The target was a DUF2203 family protein from Actinomycetota.

Target sequence: MRYWTLDEATAALPHVREAVGRIRELVEAMQSSAEPNHAQPSGNGQVPGTRSERSAELETLVGELTDQGIVVRDPARGLIDFPAQSPSGREYLLCWLDGEDAIDWWHWPDAGFAGRTPLTSPPE

Starting minibinder sequence: RRRLRRRLRRLRQLLENIREAYAGFLSDEEIAEFFASFPEDGTDDDFDEFLVEALRIMRDFYEKYVQ

Computed backbone of the complex, before any changes:
């Protein structure tokens, strides 16, 4: 519903990085909860509510991004799309993967991550 | 319960978003089969385990098929 410009997405990126970083930590913690050699910042890692607390926080963070119109494509690796509109009015996605310094890629909805194109060749 | 149905719907949307990003990820049928396995009278604890399983499916896919 909401479309992003490159400038708007770039301005949001520091907030998105922070949220994505925490999402990745939660995903890792949830996948390693049965492995005792992973430390967790809780008073008791064996308490059943600890997994429930992580689940709730993960859902909150993903929901906050989604409520802003940001698409979470891969919460484990931090792949994010920002819906945008080309000069001709076609929908495309500004694409960012955690670890990338800026939003430098886009793709059509049906092209997916593998079909990313550099923004130096912008959508029409 | 209404909250639990919302959580399941959001998780399903997340898996569908992953499929749109990665062509080889779970099909519509595989996603439907995954959610059909959630018990009708499931609890929040059942959902938490279900979420962990979904996250494992995502990780296994990425480690094998996405570099």
């Amino acid at each position: 519903m909401r479309y992003w410009t490159l400038d708007e997405a770039t301005a949001a990126l520091p907030h998105v990085r922070e949220a994505v970083g925490r999402i990745r930590e939660l995903v890792e913690a949830m996948q390693s909860s049965a492995e005792p050699n992973h430390a967790q910042p809780s008073g008791n890692g064996q308490v059943p509510g600890t997994r429930s607390e992580r689940s709730a926080e993960l859902e909150t963070l993903v929901g906050e991004l989604t409520d802003q119109g940001i698409v979470v494509r891969d919460p484990a690796r931090g792949l994010i799309d920002f819906p945008a509109q080309s000069p001709s009015g076609r929908e495309y996605l500004l694409c960012w993967l955690d670890g990338e310094d800026a939003i430098d890629w886009w793709h059509w909805p049906d092209a997916g991550f593998a079909g990313r194109t550099p923004l130096t060749s912008p959508p029409e | 319960r209404r909250r639990l149905r919302r959580r399941l719907r959001r998780l399903r949307q997340l898996l569908e978003n992953i499929r749109e990003a990665y062509a080889g990820f779970l099909s519509d049928e595989e996603i439907a089969e995954f959610f059909a396995s959630f018990p009708e009278d499931g609890t929040d604890d059942d959902f938490d385990e279900f979420l962990v399983e979904a996250l494992r499916i995502m990780r296994d896919f990425y480690e094998k098929y996405v570099q």

All structures and binding effects described here were predicted from computer-generated models, and none was measured.

The first variant carried L14->Y in helix 1 of the binder, where the leucine packed against target V72 and P75. Predicted affinity decreased. The tyrosine lay against target V62 instead, and although binder D48 gained a hydrogen bond to target S52, binder N17 lost target V71 and binder Y22 lost target D74. The ring was probably too bulky for the leucine's site, and the starting design remained the parent sequence.

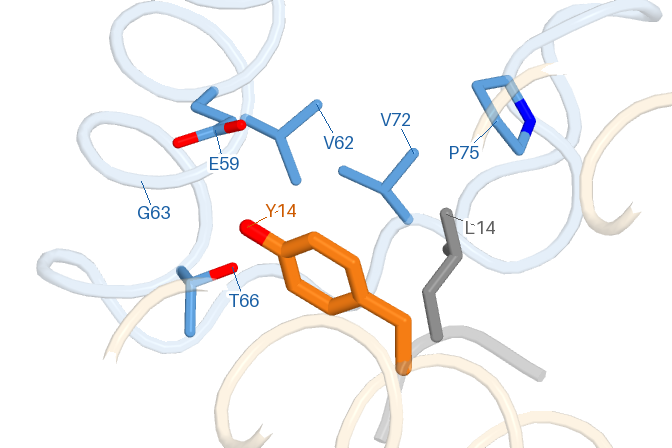
L14->Y near target V62, V72 and P75, with the old side chain in gray, the new one in orange and target residues in blue. Only one of the repeated predictions is pictured each time, with dashes for its possible hydrogen bonds; the description keeps to bonds found in a majority of the models.

R7->H, also in helix 1, replaced an arginine that formed a salt bridge with target E59 and a hydrogen bond with target S55. This variant was predicted to bind far worse. Histidine still touched E59 but made neither polar interaction, presumably because it is shorter and mostly uncharged. Farther away, the backbone hydrogen bond between binder A21 and target F113 also disappeared.

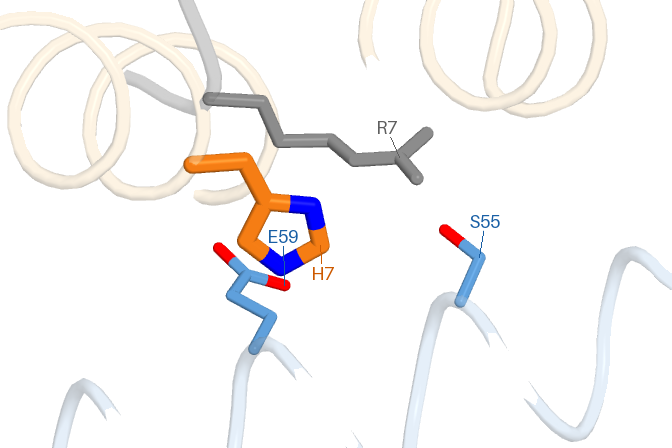
R7->H with target S55 and E59.

N17->W and D48->E were tested together. Binder N17 touched target V71 and hydrogen-bonded to R73 through a backbone contact, while D48, in binder helix 3, lay against target R51 and hydrogen-bonded to S55. The pair was predicted to impair binding. Glutamate preserved the aspartate's contacts, whereas tryptophan rested on target T66 and V71 without the bond to R73, and binder L14, A21 and Y22 each lost an interaction. That pattern pointed toward the tryptophan, though neither mutation was tested alone.

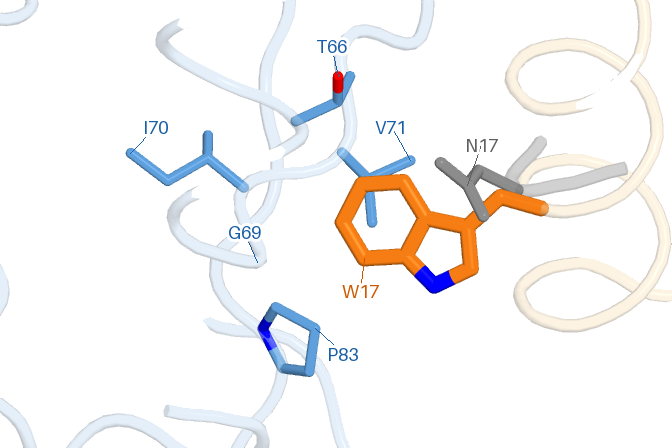
N17->W near target T66, V71 and P83, with the old binder superimposed on the new pose.

The next variant combined Y22->K with R59->L. Y22, in the loop after binder helix 1, hydrogen-bonded to target D74 and packed against D74, L79 and F113; binder R59, in helix 3, leaned on target Q31. Predicted affinity fell sharply, and no reliable bound arrangement emerged. Losing the aromatic ring's packing was a plausible cause, but the two mutations could not be separated.

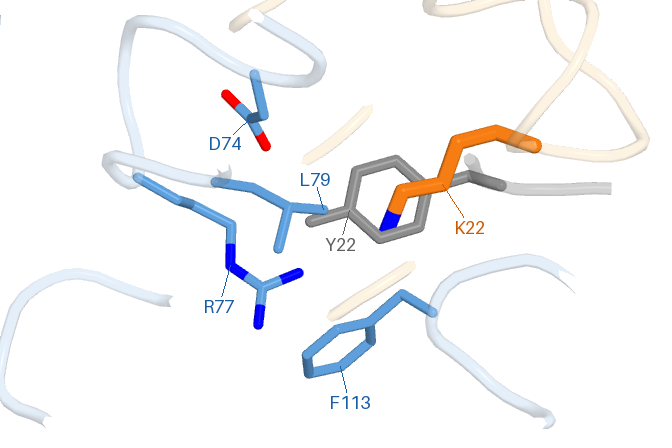
Y22->K with target D74, R77, L79 and F113.

R56->Q changed a helix 3 residue that only grazed target Q31. The mutation was predicted to be beneficial, and this variant became the parent sequence. Glutamine made equally little contact with Q31, so the interface offered no clear explanation for the gain.

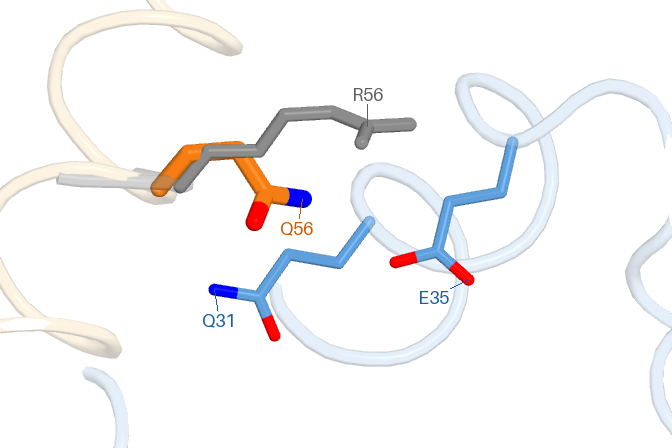
R56->Q with target Q31 and E35.

On this background, L14->R and D48->G removed the leucine lying against target V72 and P75 and the aspartate contacting target R51 and S55. The combination was expected to reduce affinity severely, and the binder could not be placed with confidence. Either mutation might have been responsible, since arginine brought a charge to a hydrophobic site and glycine tends to destabilize helices.

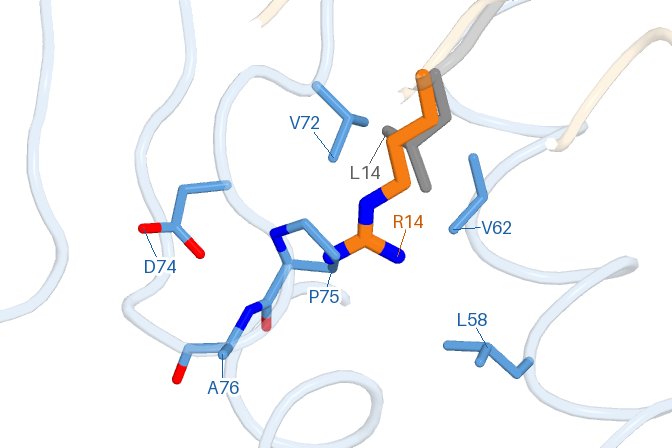
L14->R near target V62, V72 and P75, with the variant superimposed on the earlier design's pose.

F47->Q altered a helix 3 phenylalanine that made only glancing contact with target S55. It was predicted to be strongly deleterious, leaving no dependable model of the complex. So slight a contact could hardly account for this. The ring may instead have supported the binder's own hydrophobic core, which a polar glutamine would do poorly.

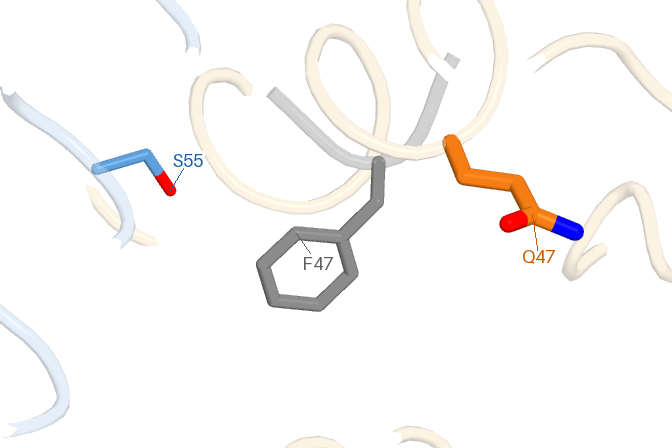
F47->Q with target S55.

E20->R reversed the charge of a helix 1 residue that formed a salt bridge with target R73. Predicted affinity decreased greatly. The new arginine sat close to R73, probably turning attraction into repulsion. Binder N17 also lost its contacts with target V71 and R73, and a salt bridge between binder R10 and target D67 broke, suggesting a disturbance along much of the helix.

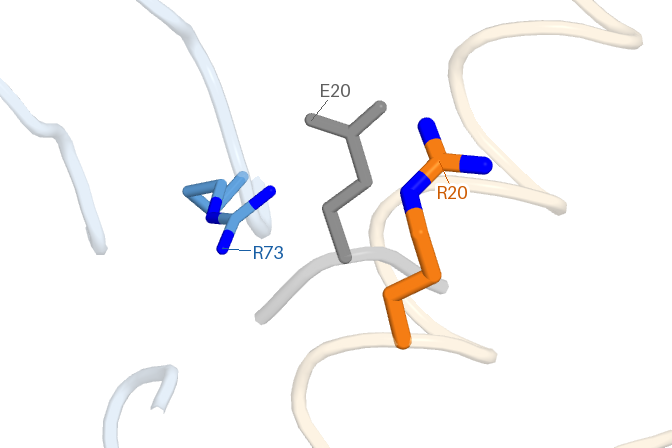
E20->R with target R73.

Y22->R was paired with D48->Q. In the parent sequence, the tyrosine contacted target D74 and F113, and the aspartate contacted target R51 and S55. The variant was predicted to bind much worse and yielded no credible pose. An arginine might in principle have paired with D74, but this was another poor result with a flexible, basic side chain replacing the ring, again confounded by a second mutation.

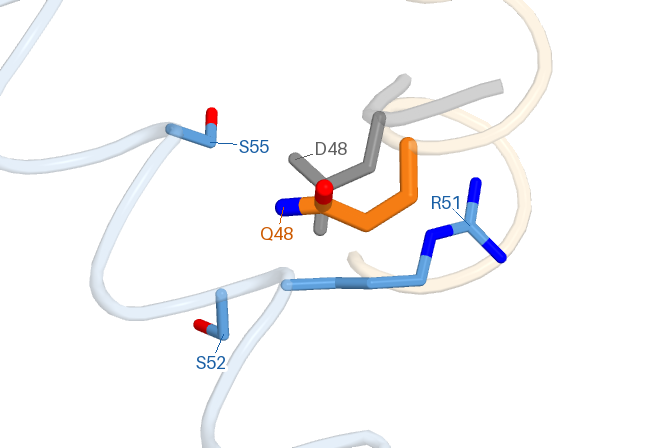
D48->Q with target R51, S52 and S55.

Y22->M changed that tyrosine alone, removing the ring that lay against target F113 and the hydroxyl available to D74. This was predicted to impair binding severely. Methionine made no persistent contact with the target, and neighboring binder A21 lost its backbone hydrogen bond to F113. Hydrophobicity alone therefore seemed insufficient here, and loss of the tyrosine could have been enough to explain both earlier double mutants at this position.

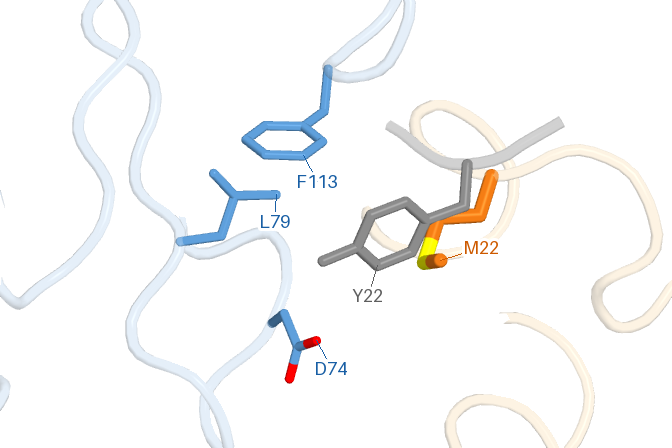
Y22->M with target D74, L79 and F113.

E49->Q neutralized a helix 3 glutamate that, in the current parent's model, only brushed target R51. The mutation was predicted to be neutral and was not retained. Glutamine formed a hydrogen bond to R51, suggesting that an uncharged polar group served about as well as an acid.

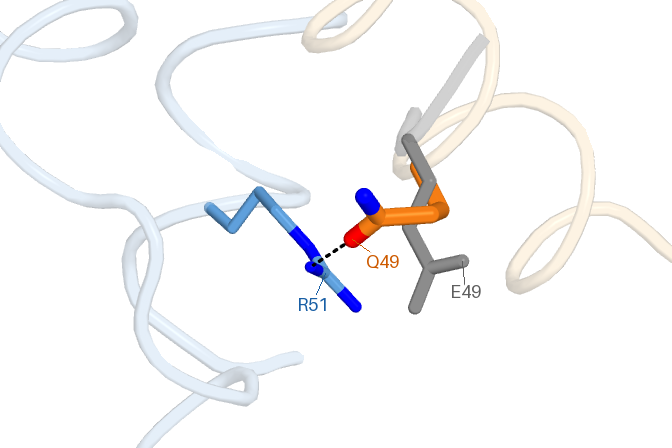
E49->Q with target R51.

L14->P and I18->L changed adjacent turns of helix 1, where L14 packed against target V72 and P75 and I18 lightly touched target R73 and P75. Together they were expected to reduce affinity drastically, and no trustworthy complex was obtained. Proline was the likelier culprit, because it interrupts helical hydrogen bonding and every variant lacking L14 had fared poorly, but I18->L was not examined separately.

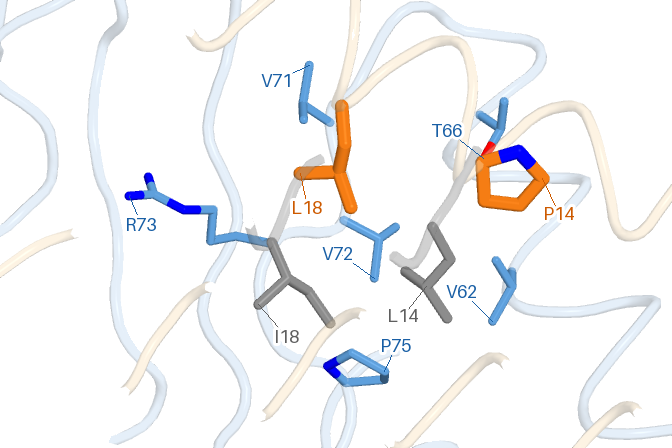
L14->P and I18->L near target V62, V72, R73 and P75.

D48->L put a hydrophobic residue in place of the aspartate that lay against target R51 and hydrogen-bonded to S55. Predicted affinity was essentially unchanged, and the parent sequence was kept. Leucine packed against target R51 and S52, and binder Y62 picked up target A76, while the hydrogen bonds from binder R7 to target S55 and from binder A21 to target F113 were lost. Gains and losses may have balanced, and the acid at position 48 appeared dispensable.

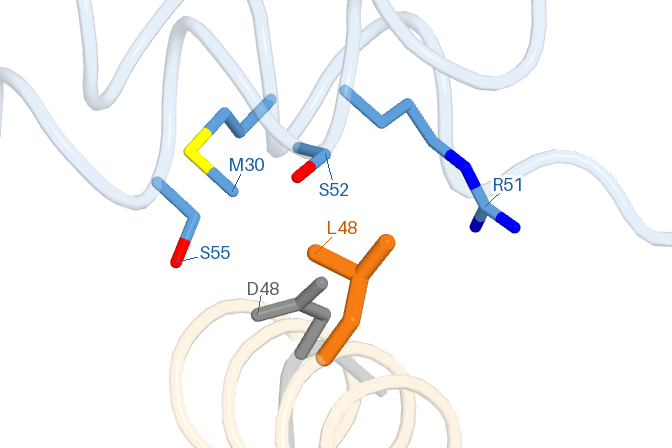
D48->L with target M30, R51, S52 and S55.

A23->N and D48->T came next, changing a binder loop alanine with no stable target contact and the same aspartate beside target R51 and S55. This variant was predicted to bind far better and became the parent sequence, carrying R56->Q with it. N23 made no lasting target contact either, while T48 packed against R51 and S55. Binder R7 lost its hydrogen bond to S55, but binder N17 gained one to the backbone of target V72 and packed against R73, and binder I18 reached target D74. Helix 1 may thus have settled more closely onto the target strand, although neither mutation could be credited individually.

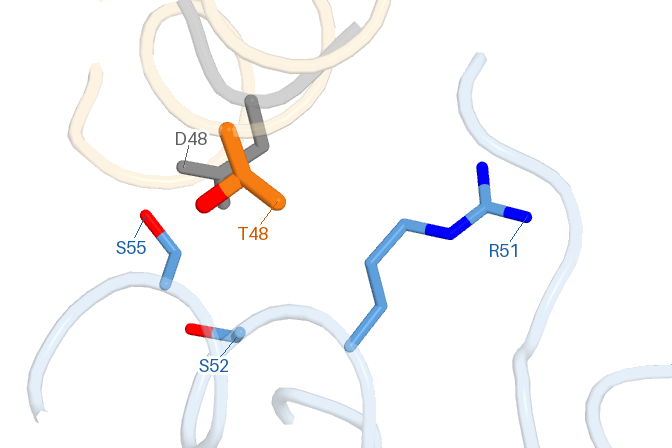
D48->T with target R51, S52 and S55.

R59->D reversed the charge of a binder residue that now scarcely reached target Q31. It was predicted to leave binding about the same and was not carried forward. Aspartate hydrogen-bonded to Q31 and formed a salt bridge with target R77, but binder L55 lost its packing against target M30. That loss may have offset the new polar interactions, which often contribute little when exposed to water.

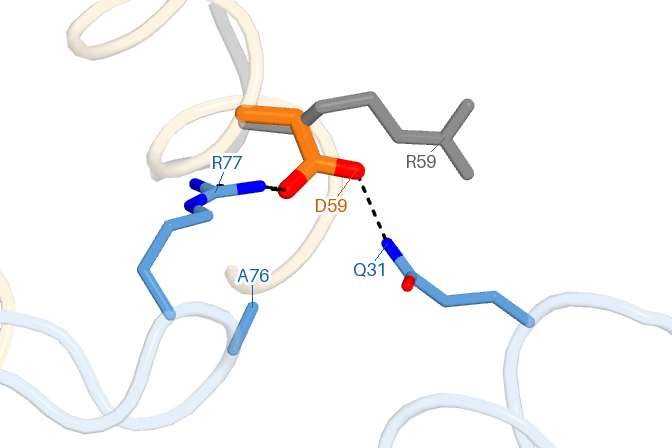
R59->D with target Q31, A76 and R77.

I18->F enlarged the helix 1 residue that now packed against target R73 and D74. Predicted affinity increased, and the mutation was kept. Phenylalanine lay against D74, and binder R59 regained contact with target Q31. However, the hydrogen bond from binder N17 to target V72 was lost, as was the packing of binder M58 on target P75 and binder Y65 on target F113. The ring may have filled the space better, but the contacts alone did not explain the improvement.

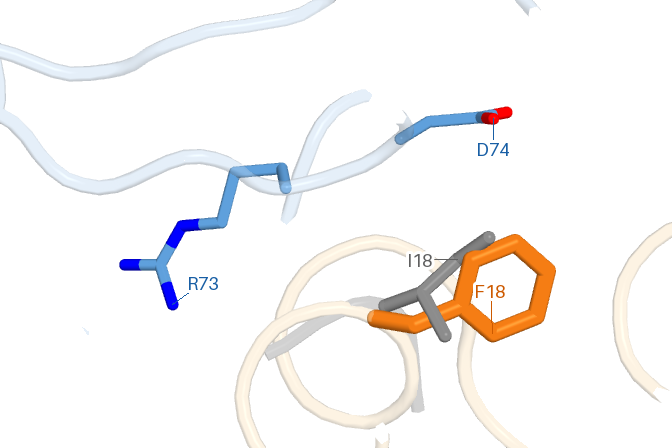
I18->F with target R73 and D74.

This variant was the best overall, combining I18->F, A23->N, D48->T and R56->Q. Its interface was modelled with confidence, and it was predicted to bind far better than the starting design.

Final minibinder sequence: RRRLRRRLRRLRQLLENFREAYNGFLSDEEIAEFFASFPEDGTDDDFTEFLVEALQIMRDFYEKYVQ

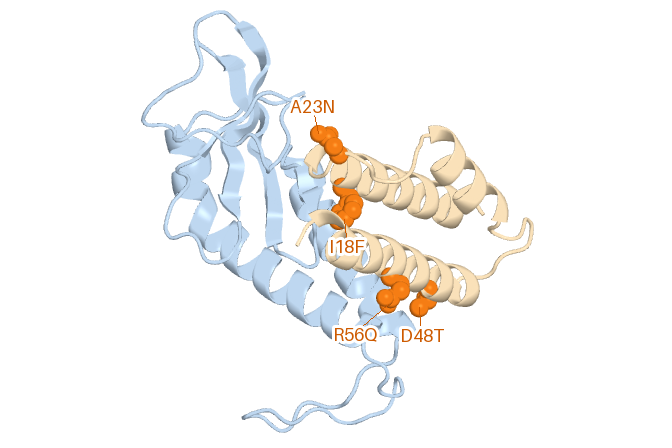
The final complex, with the target in pale blue, the binder in pale orange and side chains that differ from the start as orange spheres.

Taken together, the predictions favored a binder that lays helix 1 and the following loop along target V71 to P75 and against F113. On the binder, they favored leucine at 14 against target V72 and P75, asparagine at 17 beside target V71 and R73, phenylalanine at 18 against target D74, and tyrosine at 22 to hydrogen-bond with D74 and cover target L79 and F113. They also favored complementary charges, with binder R7 facing target E59 and binder E20 facing target R73. Binder R10 paired with target D67, though it was never mutated.

In binder helix 3, the models placed hydrophobic L51, V52 and L55 over the target patch formed by V27, M30 and Q31, and Y62 against target R77; these positions were also untested. Binder F47, which touched target E59 in the final model, appeared important to keep. Binder positions 48, 49 and 59 were more tolerant, with threonine at 48 favored in combination with asparagine at 23, and glutamine was preferred to arginine at 56.

The predictions argued against a bulky ring at binder position 14, and probably against a charge or proline there or a tryptophan at 17. They also disfavored histidine at 7, a positive charge at 20, a flexible chain in place of Y22 and a polar replacement for F47. New polar contacts at the tolerant positions 49 and 59 brought no predicted gain.